The target is a DUF1284 domain-containing protein from Archaea.

Target sequence: MRIRAHHLLCIQGFQGYGYSDVFIKHMATVIAQLHMNPEITITDSLDEICGACPHNDGQRCIKCGESVVRIDHTVLEMIHTSQGSSWHASDAIELTRSRFATMEDVNRVCGTCQWRKQCAFYMGIKKREEKEREKGS

Starting nanobody, numbered sequentially along the chain: EVQLLESGGGLVQPGGSLRLSCAASGRTISSLVMAWFRQAPGKERELVSEILLRGSINYADSVKGRFTISRDNSKNTLYLQMNSLKPEDTAVYYCNAIDLSSRYRLEYWGQGTLVTVSS

Predicted structure:
Amino acid sequence: MRIRAHHLLCIQGFQGYGYSDVFIKHMATVIAQLHMNPEITITDSLDEICGACPHNDGQRCIKCGESVVRIDHTVLEMIHTSQGSSWHASDAIELTRSRFATMEDVNRVCGTCQWRKQCAFYMGIKKREEKEREKGS
Amino acid sequence: EVQLLESGGGLVQPGGSLRLSCAASGRTISSLVMAWFRQAPGKERELVSEILLRGSINYADSVKGRFTISRDNSKNTLYLQMNSLKPEDTAVYYCNAIDLSSRYRLEYWGQGTLVTVSS
């Protein structure tokens, strides 16, 4: 199964919001498959999730073009691995949980995402950072 | 609360070897994501290697084949075996631990140990 790098974050934050009902059901199916902990290939191109995206023309993302590839590369840099690397799904997710610690980190990838307020991954880091600031000396 | 104490740094010639140790206390290292980072003068801190909770290992490309990360759960100690050392490996090496068991990610750092690779 191919999963593009920034989708490693999206699957953690998914709460049933997305581009269409078809996309939402497909995303839930892919997440359920990933819970079986298959071996995945991390990619910077169209992946399993893109298969139901209304912005996928069969070859590329029409909405974001090269900007989506740049955020994939940012994730790969942050988790210290390369396009085409193979991981068990749980380890790939663990890489992201280990390396995305601050709002600065996550905003490099998710800073313009329309789903930020519905994303458990984004909001989880935001709430943690706010709590640490309230307790910091 | 986790404390990390590095040791094993020193001066070594190019092509030489060193073994770094990181003794952990407060938690068993098998429950933590353990890593080595390094920072050379004038550069940002960078990942050298990490061991994930399930034992999978990630290496920076610059050290693959030369460095080996390992842990000894009975001694609660993380190791970095560094072989075929190059002047570019000169840096302060830091032990890092990440606790993912709570809702909040907790991160711990050691004080660092200096490695100098020089003829």

Every structure and binding outcome here was computed, and none was measured.

Round 1 tested L52F in the binder's CDR2, where leucine had packed against the target's Asp91, Glu94 and Leu95. With phenylalanine in place, the binder was predicted to bind far worse, and the mutation was dropped. No reliable pose emerged. A rigid aromatic ring was probably too bulky for the space that leucine filled against this helix.

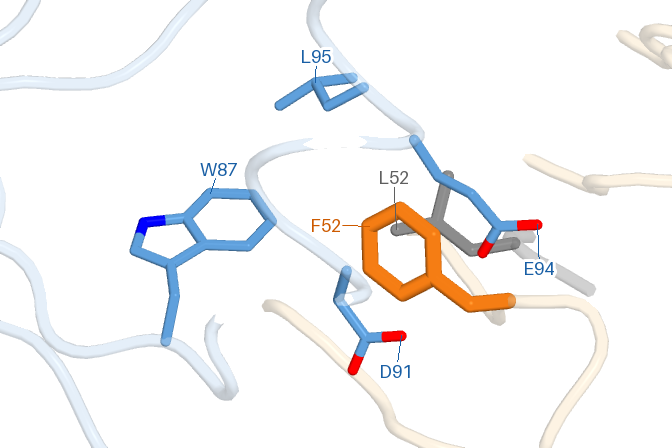
L52F beside the target's Trp87, Asp91, Glu94 and Leu95, with the old side chain gray, the new one orange and target residues blue. Dashes in these pictures mark polar contacts in a single prediction; the discussion ignores those that don't recur across predictions.

Round 2 moved one position along to L53R. Leu53 had rested against the target's Glu94 and hydrogen-bonded to it through its own backbone. The mutation boosted predicted affinity, and this variant became the parent sequence. Arginine preserved both interactions and added a salt bridge to Glu94. Its long stem could pack much as leucine had, while the new charge pairing apparently outweighed any repulsion from the target's nearby Arg97.

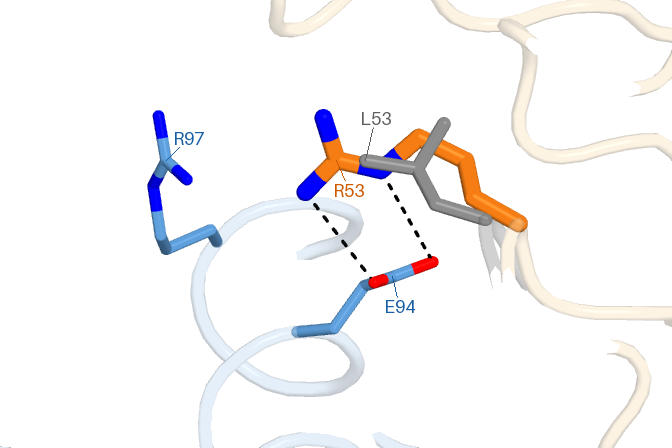
L53R with the target's Glu94 and Arg97.

Round 3 combined N58L/S102D. Asn58 in CDR2 had hydrogen-bonded to the target's backbone at Ile79 and His80 and leaned on its Trp87, whereas Ser102 in CDR3 had no lasting contact. The pair made the modelled binder less sticky and was discarded. Leu58 lay against His80 and Trp87, but its hydrocarbon side chain could not replace the hydrogen bonds. Asp102 found no steady partner, making position 58 the likelier source of the loss.

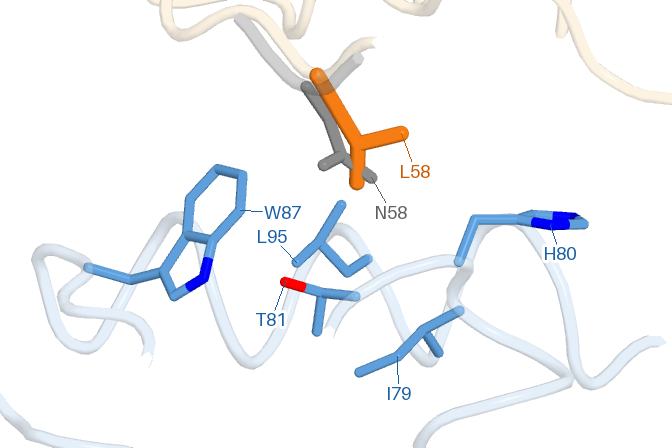
N58L among the target's Ile79, His80, Thr81, Trp87 and Leu95.

Round 4 introduced S56N in CDR2, where serine had formed a hydrogen bond with the target's Asp91. Here predicted binding fell sharply, and the parent sequence stayed. The variant could not be placed with confidence. Asparagine also donates hydrogen bonds, but its larger amide may not have fitted where the short hydroxyl did.

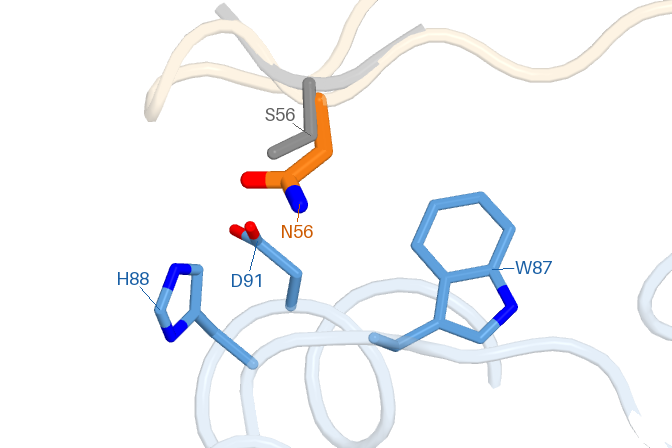
S56N laid onto the earlier design's pose, near the target's Trp87, His88 and Asp91.

Round 5 tried S101G at a CDR3 serine that had no stable contact with the target. The variant behaved in the predictions about like the parent sequence and was not adopted. Glycine made no stable contact either, so removing the side chain seemed to cost little.

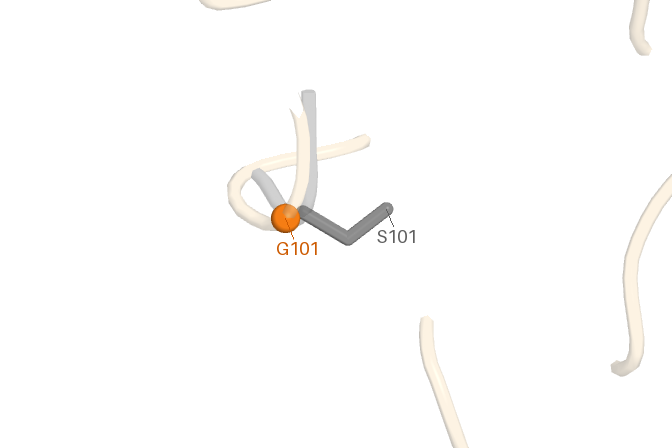
S101G, with no target residue close enough to be drawn.

Round 6 paired N58H/E107Q. Asn58 had bonded to the target's backbone at Ile79 and His80 beside Trp87, and Glu107 in CDR3 had only grazed the target's Arg99. Compared with the parent sequence, the variant was expected to bind much worse and was set aside. It gave no dependable pose. Histidine may have misfitted the backbone site, and glutamine removed a negative charge near Arg99, but the two effects could not be separated.

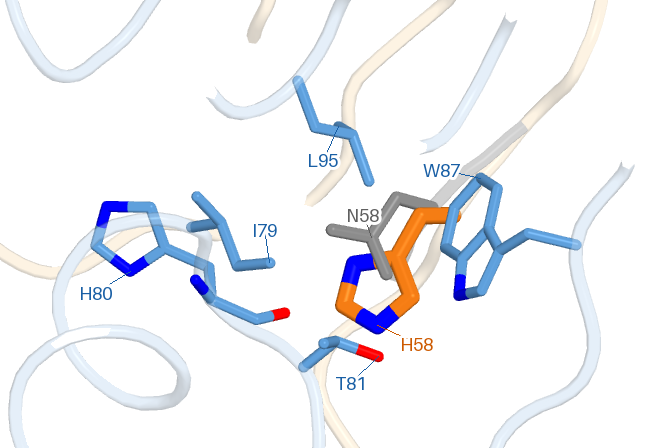
N58H near the target's Ile79, His80, Thr81, Trp87 and Leu95.

Round 7 took S102D alone, replacing a serine with no persistent target contact. With this mutation the binder was predicted to bind about the same, and the parent sequence was retained. Aspartate likewise stayed clear of the target. This neutral result strengthened the inference that N58L had caused the loss in round 3.

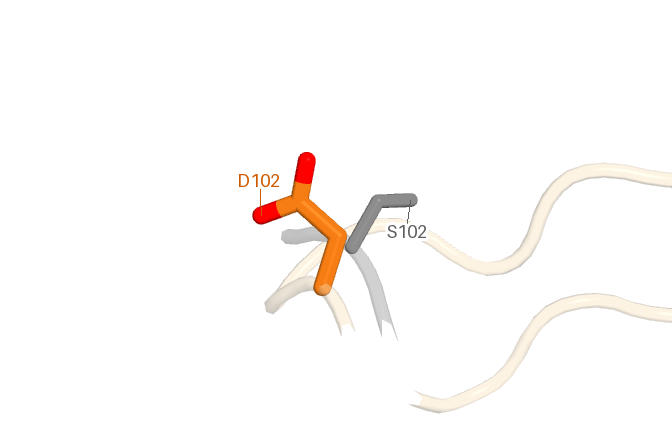
S102D, with no target residue within drawing distance.

Round 8 tested S102D/R103D, at two CDR3 positions that had not steadily touched the target. The mutations raised predicted affinity, and both joined L53R in the parent sequence. Asp102 brushed the target's Arg97, while Asp103 still had no regular partner. The backbone hydrogen bond to Arg97 passed from the binder's Leu100 to Ser101, and its Tyr104 stopped packing against the target's Arg128.

Since S102D alone had been neutral, R103D appeared necessary, either by itself or with its neighbor. Direct contacts did not explain the gain well. A more negative loop may simply have suited a target surface bearing Arg97, Arg128 and Lys131.

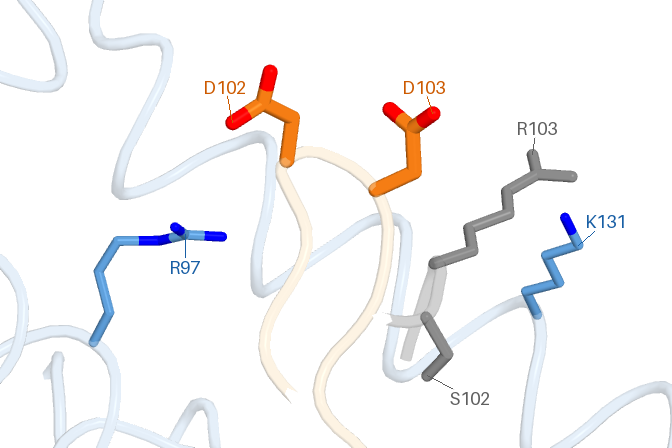
S102D/R103D with the target's Arg97 and Lys131.

Round 9 examined I98V/L100I in CDR3. Ile98 had packed against the target's Ser98, and Leu100 against its Arg97. These mutations left the binder less sticky in the model and were not kept. Val98 still met Ser98, while Ile100 touched Glu94, Arg97 and Ser98 and took over the backbone bond to Arg97 from the binder's Ser101. The binder's Val33 also gained packing on Ser98, and its Tyr104 on Arg128. The contacts offered no clear reason for the decline, a reminder that touching more of a target need not mean fitting it better.

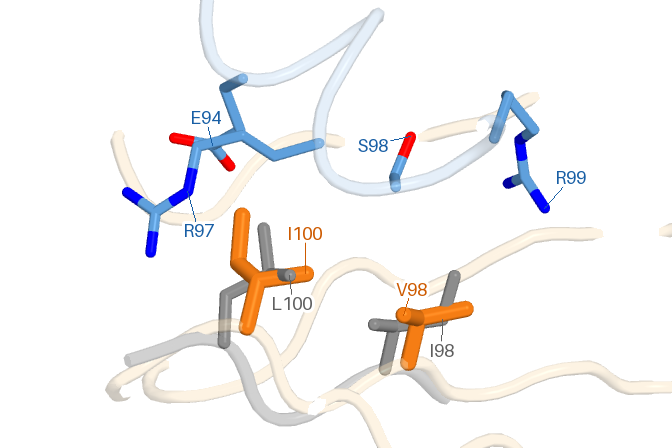
I98V/L100I against the target's Glu94, Arg97, Ser98 and Arg99.

Round 10 brought together R54E/I98K. Arg54 in CDR2 had hydrogen-bonded to the target's Ser90, and Ile98 had rested on the target's Ser98. Predicted binding dropped steeply, and the pair was rejected. No convincing pose was found. Glutamate would have put negative charge near the target's Asp91 and Glu94, and lysine positive charge near its Arg97 and Arg99, so either could have been responsible.

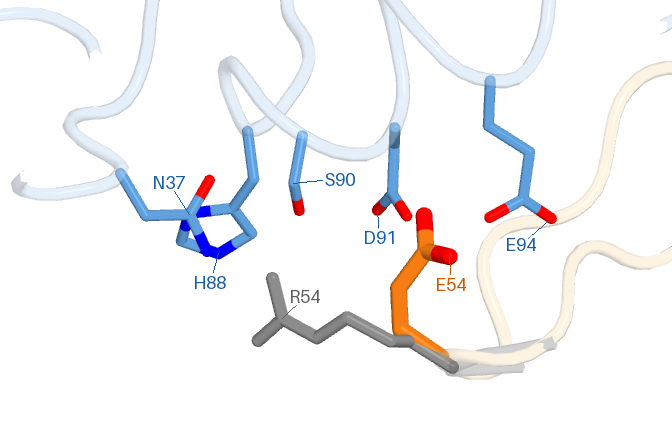
R54E laid onto the earlier design's pose, near the target's Ser90, Asp91 and Glu94.

Round 11 tested E50W/R105E. Glu50 in CDR2 had formed a salt bridge with the target's Arg99. Arg105 in CDR3, though close to that same positive charge, had hydrogen-bonded to the target's Ser98 backbone and packed against its Ala101 and Arg128. The variant was modelled as a severely compromised binder and went no further. Its placement was uncertain. Tryptophan could not make the salt bridge, nor could glutamate donate arginine's hydrogen bond, and either loss might have sufficed.

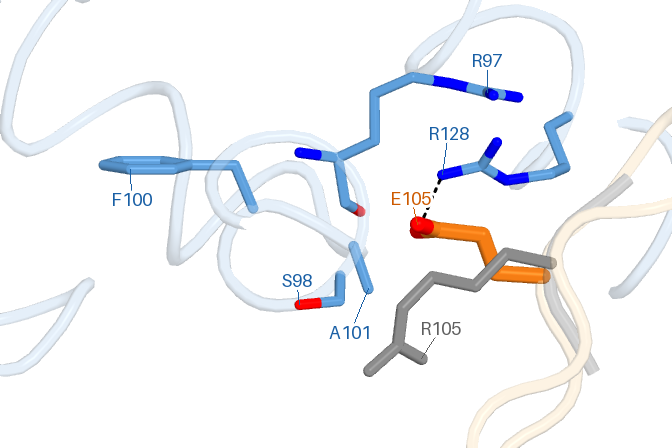
R105E beside the target's Arg97, Ser98, Ala101 and Arg128.

Round 12 tried R54W/I57Y in CDR2. Arg54 had bonded to the target's Ser90, while Ile57 had just skimmed its Trp87. Against the parent sequence, the variant was predicted to bind far worse and was dropped. Tyr57 remained marginal, but Trp54 spread over the target's His88, Ser90, Asp91 and Glu94, and the binder's backbone from positions 53 to 56 bonded to Asp91.

Meanwhile, the Ser90 hydrogen bond vanished, the binder's Phe37 left Arg99, its Leu52 left Glu94, and its Arg53 lost the backbone bond to Glu94. The aromatic pair seemed to have shifted the loop into a poorer arrangement.

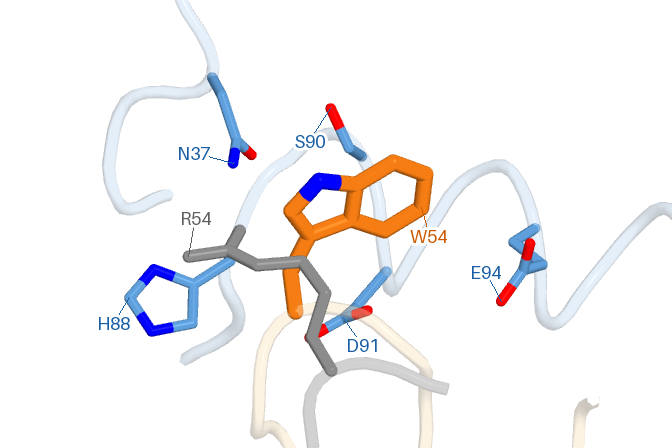
R54W with the target's His88, Ser90, Asp91 and Glu94.

Round 13 introduced R54H/S56H, replacing the residues that had hydrogen-bonded to the target's Ser90 and Asp91, respectively. The mutations badly compromised predicted affinity and were discarded. No trustworthy pose resulted. Histidine is shorter than arginine and bulkier than serine, so it may have missed the bonding geometry at either site.

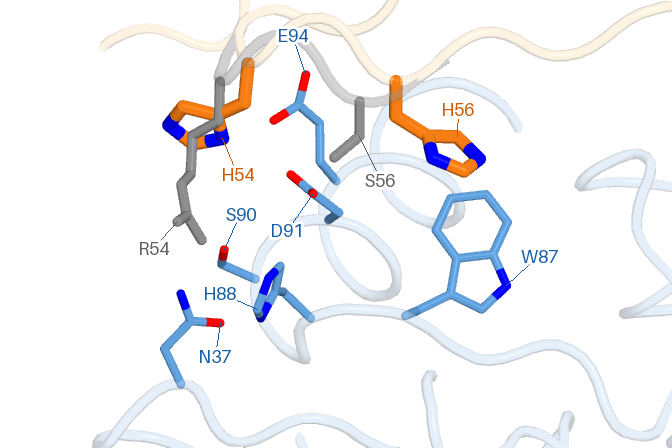
R54H/S56H near the target's Trp87, Ser90, Asp91 and Glu94.

Round 14 tested R105L alone. The arginine had bonded to the target's Ser98 backbone and lain against its Ala101 and Arg128, close to Arg99. Leucine rendered the binder far less sticky in the prediction, so arginine stayed. The complex had no well-defined pose. Arginine's reach and hydrogen bonding apparently mattered more than relief from repulsion by Arg99.

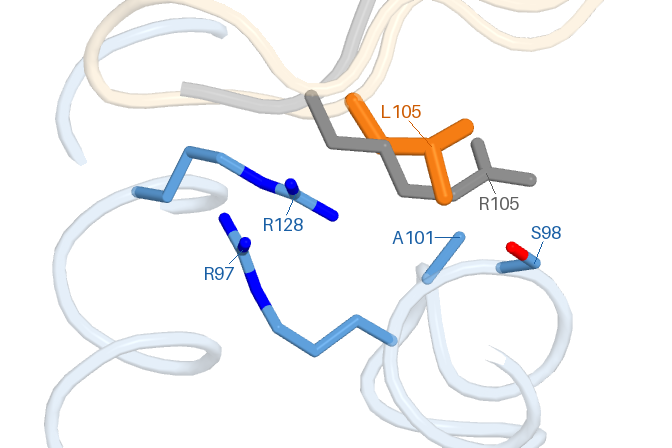
R105L near the target's Arg97, Ser98, Ala101 and Arg128.

Round 15 combined L52G/D102Y. Leu52 had packed on the target's Asp91, Glu94 and Leu95, whereas Asp102 had only brushed its Arg97. Here computed binding was greatly lowered, and neither mutation was kept. The binder could not be positioned reliably. Glycine would have emptied a packing site and loosened CDR2, although losing the negative charge in CDR3 might also have contributed.

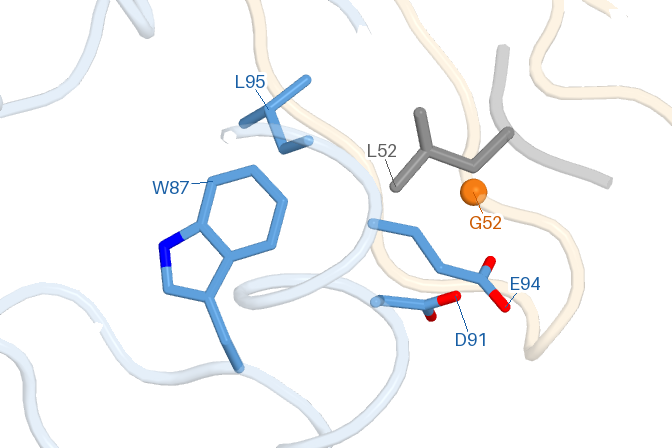
L52G beside the target's Trp87, Asp91, Glu94 and Leu95.

Round 16 paired I98S/R105Q. Ile98 had packed on the target's Ser98, and Arg105 had bonded to that residue's backbone while touching Ala101 and Arg128. The variant was predicted to be a much poorer binder and was set aside. No credible pose emerged. Serine offered less packing surface and glutamine less reach, so either may have weakened the hold around the target's Ser98.

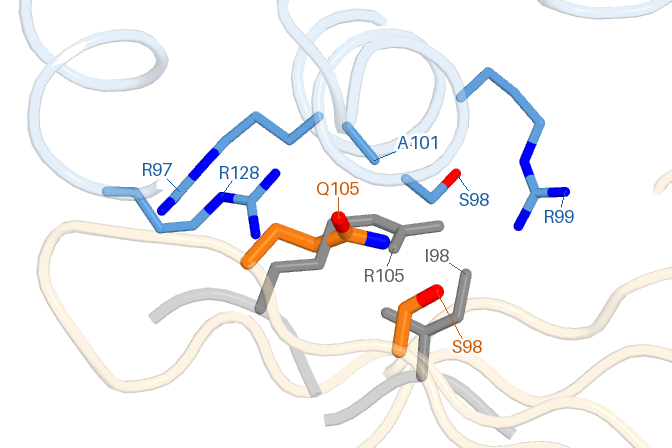
I98S/R105Q near the target's Arg97, Ser98, Arg99, Ala101 and Arg128.

Round 17 examined L52I/Y104F. Leu52 had contacted the target's Asp91, Glu94 and Leu95, and Tyr104 in CDR3 had lightly touched its Arg128. Relative to the parent sequence, the variant was expected to bind worse and was not adopted. Phe104 stayed peripheral, while Ile52 kept Asp91 and Glu94 but lost Leu95. Isoleucine branches closer to the backbone, suggesting that leucine's shape mattered as well as its size, though the mutation was not tested alone.

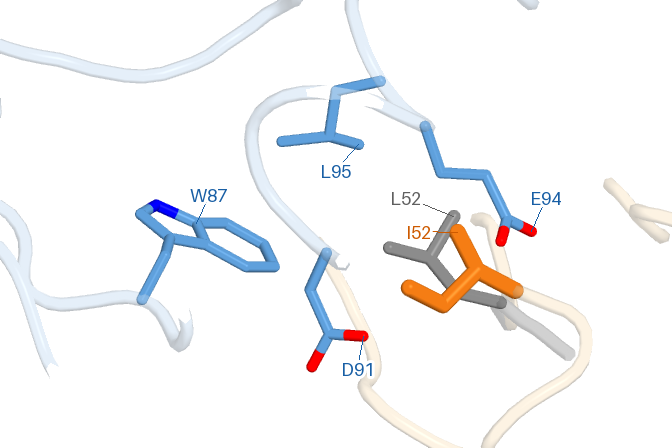
L52I with the target's Trp87, Asp91, Glu94 and Leu95.

Round 18 tested I98V/R105D. Ile98 had rested on the target's Ser98, and Arg105 had bonded to the Ser98 backbone and packed on Ala101 and Arg128. With these mutations the binder was predicted to bind far worse, leaving the parent sequence unchanged. Val98 kept its contact, but Asp105 only grazed the target's Arg97 and Arg128. The binder's Val33 reached Ser98, and its Leu100 touched Glu94 and took back the Arg97 bond from Ser101. I98V had accompanied a smaller loss in round 9, so losing Arg105's interactions was the likelier main cause, even though aspartate's charge looked suitable.

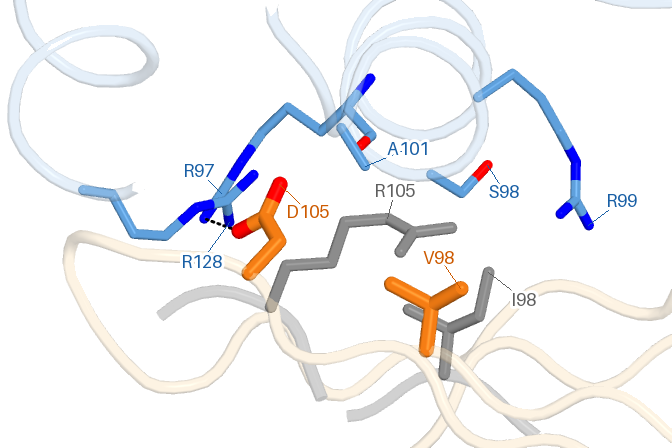
I98V/R105D against the target's Arg97, Ser98, Arg99, Ala101 and Arg128.

The best design overall came from round 8 and carried L53R/S102D/R103D. It was predicted to bind far better than the starting nanobody, with moderate confidence in the modelled interface.

Final sequence: EVQLLESGGGLVQPGGSLRLSCAASGRTISSLVMAWFRQAPGKERELVSEILRRGSINYADSVKGRFTISRDNSKNTLYLQMNSLKPEDTAVYYCNAIDLSDDYRLEYWGQGTLVTVSS

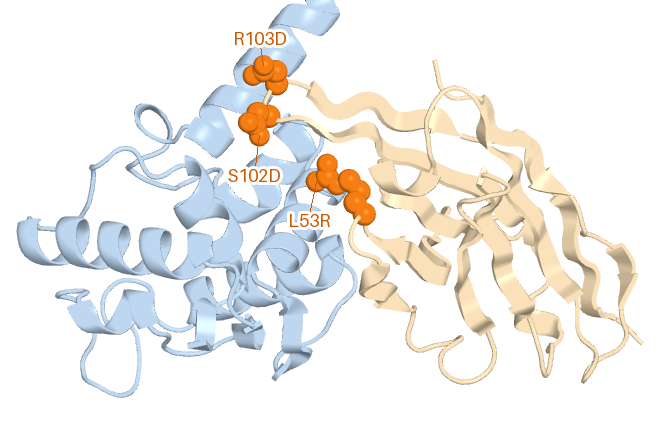
The whole final complex, with the target pale blue, the binder pale orange and the side chains that differ from the start as orange spheres.

The predictions favored a binder that gripped the target's helix from Ser90 to Arg99 with both CDR2 and CDR3. In CDR2, that meant leucine at 52 for packing, arginine at 53 to pair with the target's Glu94, and a small hydroxyl at 56 for its Asp91. Arg54 and Asn58 supplied hydrogen bonds to the target's Ser90 and its Ile79 and His80 backbone, while Glu50 paired with its Arg99, although these binder positions were only changed in pairs. The binder's Val33, Phe37 and Leu47 added packing but were never varied.

In CDR3, the predictions favored keeping Ile98 and Leu100 against the target's Ser98 and Arg97, and especially Arg105 for its long reach to the Ser98 backbone. Negative charge was favored at the loop tip, at 102 and 103 together, but not at 105. The changes to avoid were added bulk at 52 or 56, loss of leucine's shape at 52, and replacements of the hydrogen-bonding residues at 54, 58 and 105, even when they offered new packing or an apparently better charge.